Substitutions in a minibinder against an HTH hxlR-type domain-containing protein

The binder covers a surface of helices, strands and loops on an HTH hxlR-type domain-containing protein from Bacillota. Arginines and asparagines are common there, interspersed with nonpolar side chains. All structures here are computer models, and every effect on binding is predicted from them rather than measured.

Target sequence: MEESKQIQCPVTEALKILGGKWRIPILWKLAEEPLRYNELKRRLAGITNIMLTRSLRELEQYRLVERIQHETVPPNVEYLLAEDGKKLIPALNLIKEWGIEVIEEYPFSDKN

Starting binder sequence (79 residues): SVRAIGQELLAIFERNGSLTDREIERTLNRYMDEDDDAEPLALDRVVTAVEAARASGGSEEANQNVLDVLRELAAADDQ

The predicted pose of the binder on its target:
Amino acid sequence: MEESKQIQCPVTEALKILGGKWRIPILWKLAEEPLRYNELKRRLAGITNIMLTRSLRELEQYRLVERIQHETVPPNVEYLLAEDGKKLIPALNLIKEWGIEVIEEYPFSDKN
Amino acid sequence: SVRAIGQELLAIFERNGSLTDREIERTLNRYMDEDDDAEPLALDRVVTAVEAARASGGSEEANQNVLDVLRELAAADDQ
Repeated sequence: MEESKQIQCPVTEALKILGGKWRIPILWKLAEEPLRYNELKRRLAGITNIMLTRSLRELEQYRLVERIQHETVPPNVEYLLAEDGKKLIPALNLIKEWGIEVIEEYPFSDKN
Repeated sequence: SVRAIGQELLAIFERNGSLTDREIERTLNRYMDEDDDAEPLALDRVVTAVEAARASGGSEEANQNVLDVLRELAAADDQ
């Protein structure tokens, strides 16, 4: 009678993927252009090497980010948005727009 | 450089039997060059191995894999 399988909540799963302090900021920087690891680190003030490495590995595992290794000496490695990462950017922008409006009016920091 | 990072992390791991995030980050801050893209690839391998060892509770197999990764990095030819 009900669906033959229960679809896991895709928004809840997406939020797990996008969780943490750095994953969304990383996606937004890579939406601007492909970046080398150390350039990305410089644009993300305060991120540690370990946090950037973990965040990039996780984003790659979810196919939101790709790594391109150029065959140079020394190696030239760039990170860029994968196709699914590019598709996500408009949704993140909508959440950002909602957040700007709601947080300005949201009472959690000064009303409660 | 990859070699310097590998040499220091290997020494710490051989002495302590483990690597903490603080030790790894401190080593990276000391030796990582902003123009060396091989270092991030090596770091990914180290973090993966160390996290697997932590998840296993420090099993001999996982710790040997950490050693293998660190020895390979310590032997790298830095250019």

The binder meets the target through helix 2, helix 3 and the loop between them. Substitutions always refer to the binder. Each mutant is made from and compared with the current lead, initially the starting design.

E25M alters a helix 2 glutamate that packs against target T48 and N49 and hydrogen-bonds to the N49 side chain and the backbone of N49 and I50. The mutant is predicted to bind far more weakly and is set aside. No reliable bound arrangement emerges, so new contacts cannot be described. Methionine has no oxygen to accept those hydrogen bonds, a likely cause.

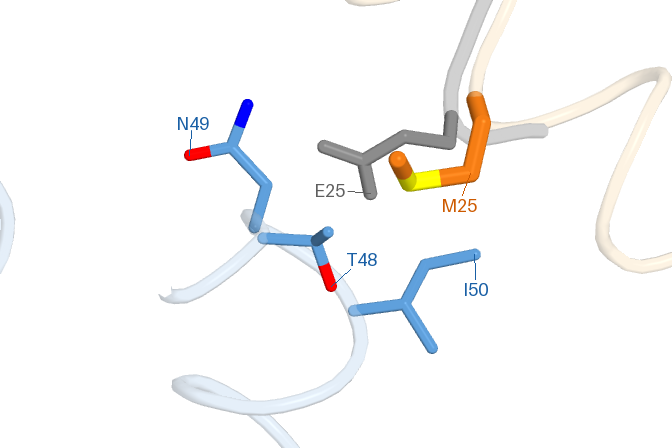
E25M beside target T48, N49 and I50, with the old side chain gray, the new one orange and target residues blue. The close-ups each come from a single predicted structure, whose polar contacts are dashed; the text follows the consensus of the predictions, so the two can differ.

E51D shortens a helix 3 side chain that forms salt bridges with target R54 and R57. The change is computed to be favorable, and the mutant becomes the current lead. Aspartate keeps both bridges, and binder V47 now packs against target R54. The shorter acid may hold the arginine closer to the helix, with less flexibility to lose on binding.

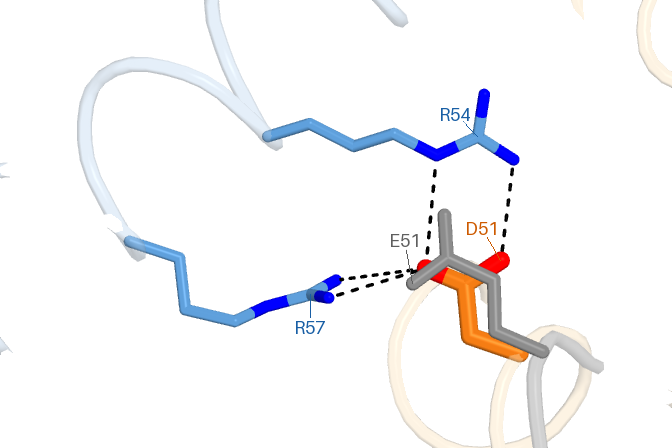
E51D with target R54 and R57.

V47I enlarges the helix 3 valine that rests on target T53 and R54. Predicted binding is essentially unchanged, and valine stays. Isoleucine also reaches target I50, so there seems to be room for another methyl group, though little reward for it.

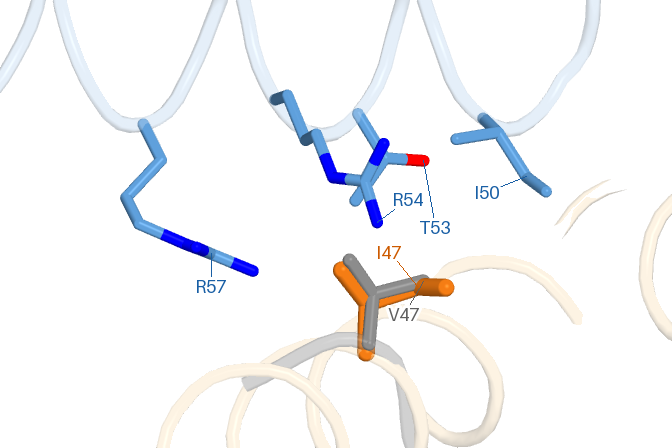
V47I among target I50, T53, R54 and R57.

D21Y and P40M come together. In helix 2, D21 packs on target I50 and pairs with target R54, while P40 in helix 3 lies against target Y37. This mutant is computed to be strongly unfavorable and is dropped. The tyrosine packs on target I50 and R54 but offers R54 only a neutral hydrogen bond, and the methionine touches target Y37 and V77. Binder L41 and V47 lose their packing against target R67 and R54, respectively. The lost salt bridge or the added bulk at either site could be responsible.

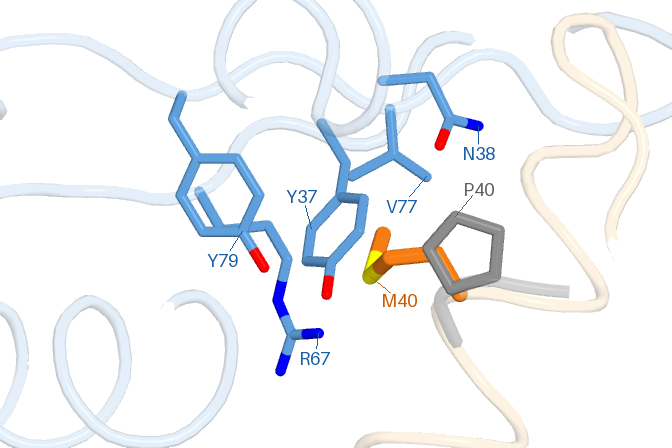
P40M near target Y37, N38, R67, V77 and Y79.

E25V and E34R replace the glutamate bonded to target N49 and I50 and a loop glutamate that only grazes target N38. Much weaker binding is predicted, and neither is kept. The valine packs on target I50 without hydrogen bonds, and the arginine remains marginal. Given E25M, the loss of polar contacts at position 25 is a plausible cause, although a contribution from the charge reversal cannot be excluded.

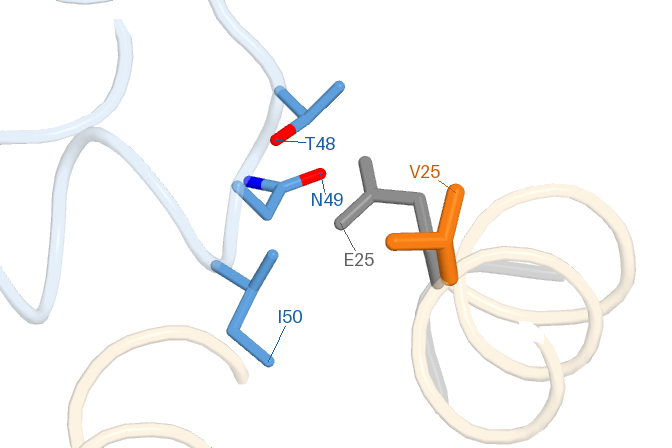
E25V with target T48, N49 and I50.

D36N and E39V remove two negative charges. D36, in the loop, lightly brushes target R36 and N38, and E39, in helix 3, has no lasting target contact. The double mutant is predicted to bind more tightly and takes over as the current lead. The asparagine packs on target P74, while the valine stays clear of the target. Binder D37 gains a backbone hydrogen bond with target P75 and binder A38 packs on that proline, though binder M32 leaves target Y37. The start of helix 3 may sit better against the target's proline loop, but neither substitution can be credited alone.

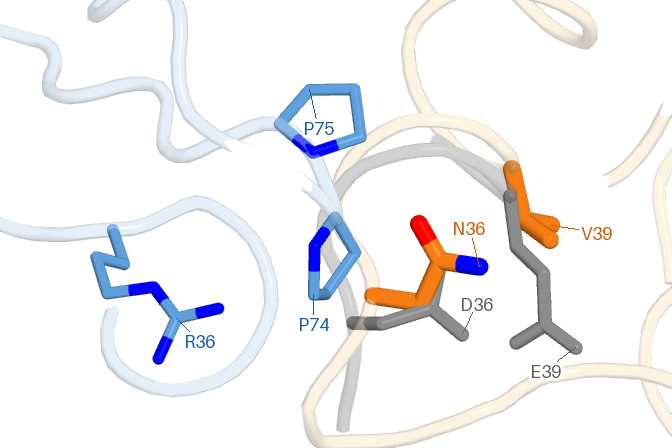
D36N and E39V with target R36, P74 and P75.

V47L places a different aliphatic residue where valine meets target T53 and R54. The computed effect is neutral, so the current lead stands. Like isoleucine, leucine extends to target I50. Binder L41 gains packing on target P75 and binder D44 on target T53, but binder D37 loses its backbone bond to target P75, and these shifts may cancel.

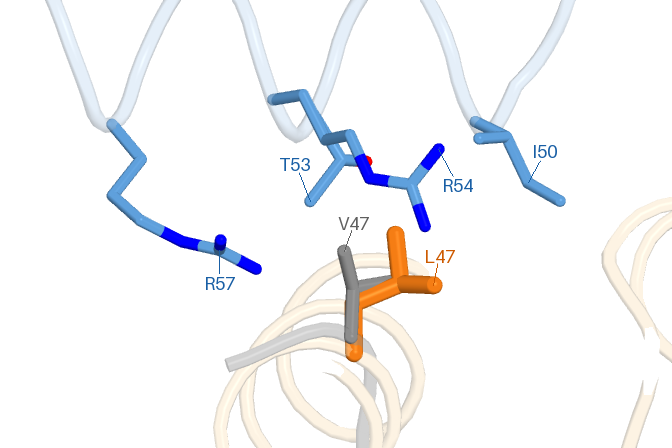
V47L among target I50, T53, R54 and R57.

D37A and L41K change neighboring turns of helix 3. D37 forms a salt bridge with target R36, hydrogen-bonds to the backbone of target P75 and V77, and packs on target N76 and V77. L41 packs on target R67 and V77. The pair is computed to be highly unfavorable and is discarded. Alanine retains only packing on target V77, lysine finds no stable partner, and binder residues 35, 36 and 38 lose their contacts. Removing the carboxylate and placing a positive charge near target R67 could each loosen this region.

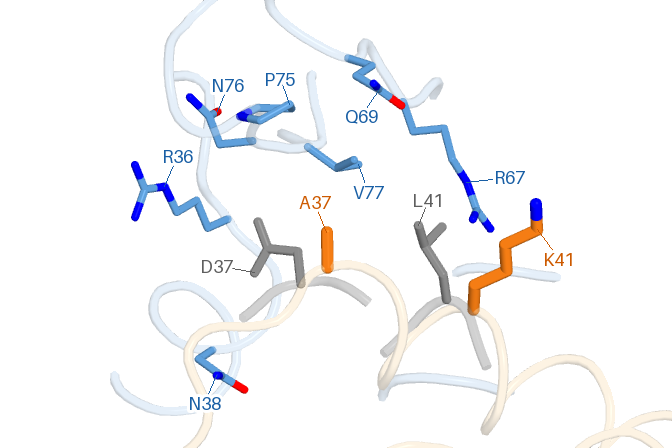
D37A and L41K with target R36, N38, R67, Q69, P75, N76 and V77.

E34D shortens the loop glutamate, which in the current lead forms a salt bridge with target R42. It makes no appreciable difference to predicted binding and is not adopted. Aspartate merely skims target N38, suggesting that the lost bridge contributes little.

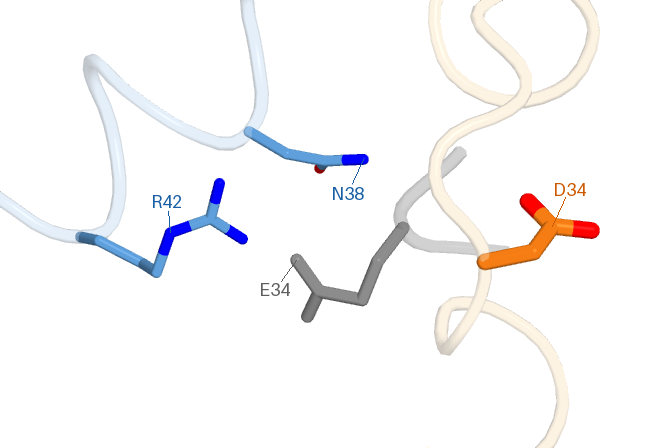
E34D near target N38 and R42.

D37N and L41Q put amides in place of the aspartate paired with target R36 and the leucine lying on target R67 and V77. The mutant is predicted to bind more weakly, and both original residues stay. Asparagine packs on target N76 and V77 and hydrogen-bonds to the P75 backbone, but loses the salt bridge and the bond to V77. Glutamine trades packing for a hydrogen bond with target R67, and binder residues 34 to 36 lose contacts. Neutral polar groups apparently cannot replace the charge, the nonpolar packing, or both.

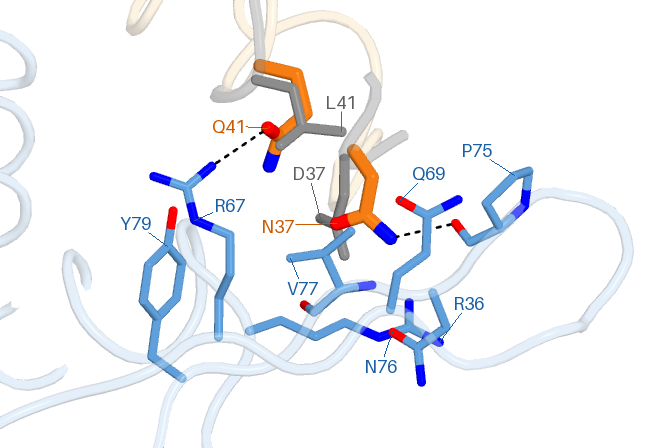
D37N and L41Q with target R36, R67, Q69, P75, N76, V77 and Y79.

R54N removes a helix 3 arginine that lies near the target's own R54, a like charge. Predicted binding holds level, and the arginine remains. Asparagine makes no persistent target contact. Any repulsion was probably weak, perhaps screened by solvent and nearby acids.

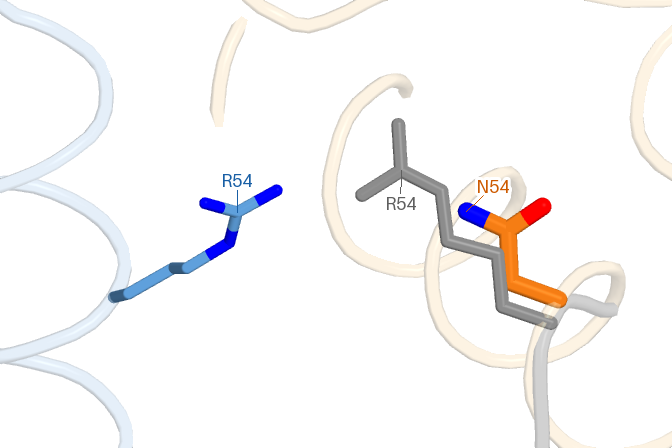
Binder substitution R54N opposite target R54.

V47W puts a large aromatic ring in place of the valine on target T53 and R54. It is computed to be very unfavorable and is not retained. Tryptophan packs on target I50, R54 and R57 but leaves T53. Although binder D44 gains a salt bridge with target R57, binder D51 loses its bridge with target R54. The ring seems too large for the site and may displace the arginines.

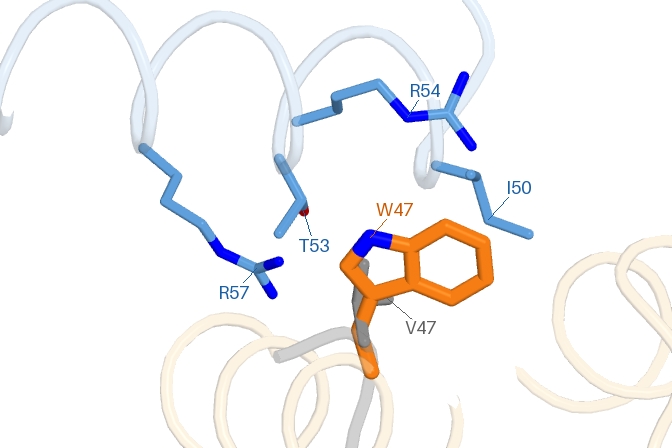
V47W among target I50, T53, R54 and R57.

E34T and D35W alter two loop acids, the first paired with target R42 and the second bonded through its backbone to target R36. The mutant is predicted to bind about as well as the current lead, which is kept. Threonine has no regular partner, and tryptophan hardly reaches target N38. Binder D51 gains packing on target R54, while binder D37 loses its backbone bond to target P75. This stretch of loop appears permissive.

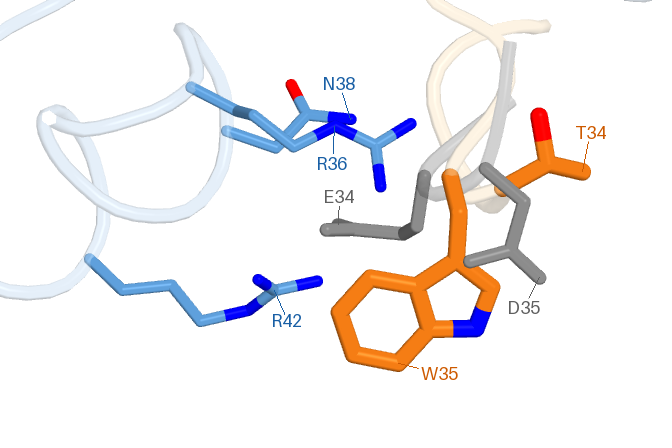
E34T and D35W near target R36, N38 and R42.

A38G and L41M change the helix 3 alanine on target P75 and the leucine on target R67 and V77. Together they are computed to be neutral and are not carried forward. Glycine nearly loses touch with the proline, while methionine keeps both of leucine's partners, consistent with position 41 suiting a nonpolar chain of about this size.

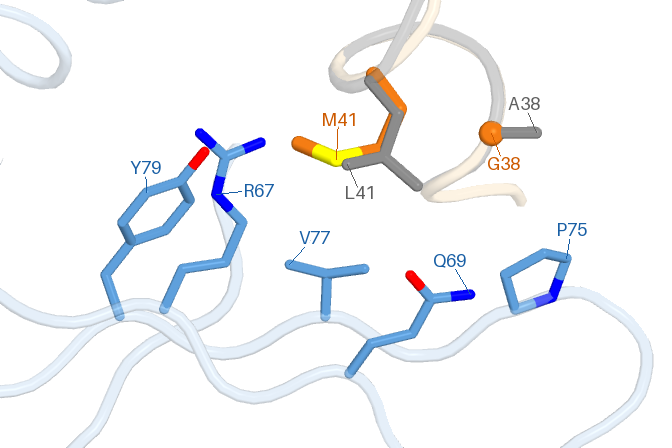
A38G and L41M with target R67, Q69, P75, V77 and Y79.

D37I and A38W replace the aspartate bonded to target R36, P75 and V77 and the alanine packed on target P75. Weaker binding is predicted, so the current lead is unchanged. Isoleucine packs on target P75 and V77 without polar bonds, and tryptophan only brushes target Q69 and P75. Binder residues 34 to 36 again lose contacts. The aspartate may help seat the preceding loop, though the tryptophan's part cannot be separated.

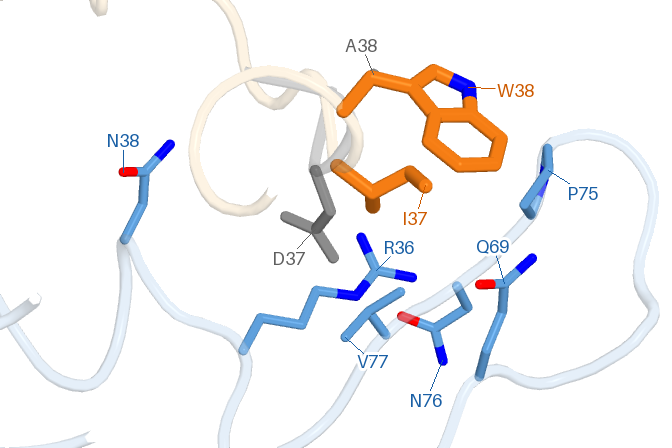
D37I and A38W with target R36, N38, Q69, P75, N76 and V77.

D33Q and L43T change a loop aspartate in faint contact with target N38 and a helix 3 leucine packed on target N49 and T53. Computed binding is much as before, and neither is adopted. The glutamine's backbone hydrogen-bonds to target N38, threonine keeps only target T53, and binder D35 loses its bond to target R36. These changes may be individually minor or may offset each other.

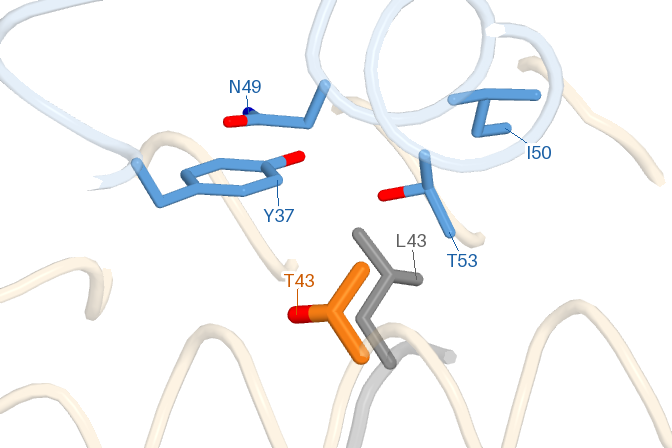
L43T with target Y37, N49, I50 and T53.

E25Q and D51E neutralize the glutamate bonded to target N49 and I50 and lengthen the aspartate paired with target R54 and R57. The combination is computed to be unfavorable and is left behind. Both new residues keep their predecessors' contacts, but binder N29 loses a hydrogen bond to target N49 and binder V47 no longer packs on target R54. Undoing E51D could account for the result, so the need for a charge at position 25 is unresolved.

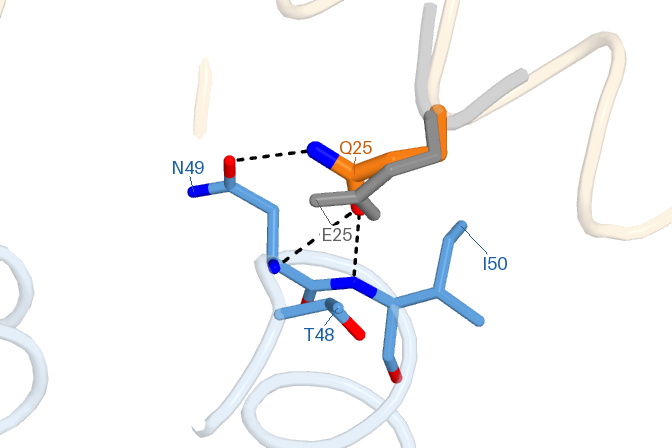
E25Q with target T48, N49 and I50.

L28F and V47L enlarge a helix 2 leucine that scarcely meets target N49 and the valine on target T53 and R54. This mutant is predicted to bind more tightly and becomes the current lead. Phenylalanine remains peripheral, while leucine adds target I50. Binder E25, M32 and D44 gain packing on target I50, N49 and T53, respectively, and binder D35 loses its bond to target R36. Because V47L alone was neutral on the same lead, the gain points to L28F or to the pairing. The ring's own target contact does not explain it; it may adjust how the binder's helices pack.

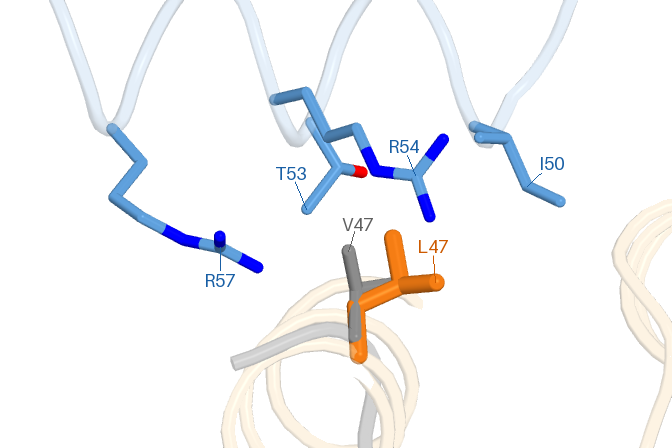
V47L in the double mutant, with target I50, T53, R54 and R57.

L47H introduces a polar ring where leucine packs on target I50, T53 and R54. The substitution is computed to be unfavorable, and leucine is kept. Histidine stays on target I50 and hydrogen-bonds to target R54 and R57, but gives up packing on T53 and R54. The new bonds apparently do not repay the lost nonpolar fit.

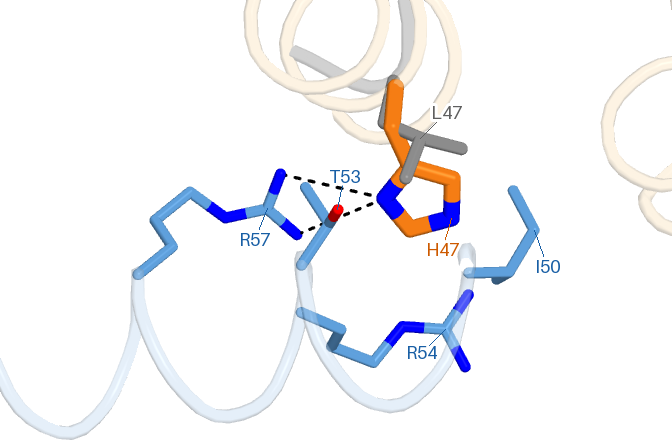
L47H among target I50, T53, R54 and R57.

The best design overall carries L28F, D36N, E39V, V47L and E51D. It is predicted to bind far more tightly than the starting design, with a confidently modelled interface.

Final binder sequence: SVRAIGQELLAIFERNGSLTDREIERTFNRYMDEDNDAVPLALDRVLTAVDAARASGGSEEANQNVLDVLRELAAADDQ

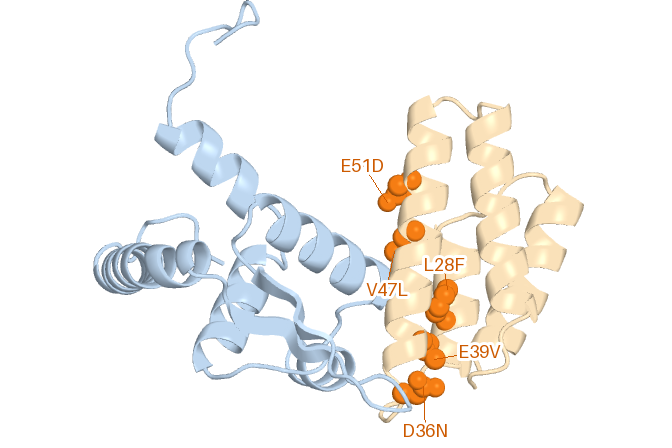
The final complex, with the target pale blue, the binder pale orange and side chains that differ from the start as orange spheres.

For this target, the predictions favor well-placed polar anchors around compact nonpolar packing. Binder position 25 needs a side chain that can hydrogen-bond to target N49 and the adjoining backbone, with glutamate the best supported. Aspartate is preferred at 51, facing target R54 and R57. It also appears to suit 37, facing target R36 and V77, and 21, facing target R54, although those positions were only changed alongside others. Binder D44, paired with target R57 and R67, is untested.

Between these anchors, the models favor valine, isoleucine or leucine at binder position 47 against target T53, and leucine or methionine at 41 against target V77. Phenylalanine at 28 with leucine at 47, and asparagine at 36 with valine at 39, are favored as pairs. Binder positions 33 to 35 and 54 appear tolerant. The predictions argue against nonpolar residues at 25, tryptophan or histidine at 47, and removing the acid at 37, including when position 41 is also made polar or positively charged.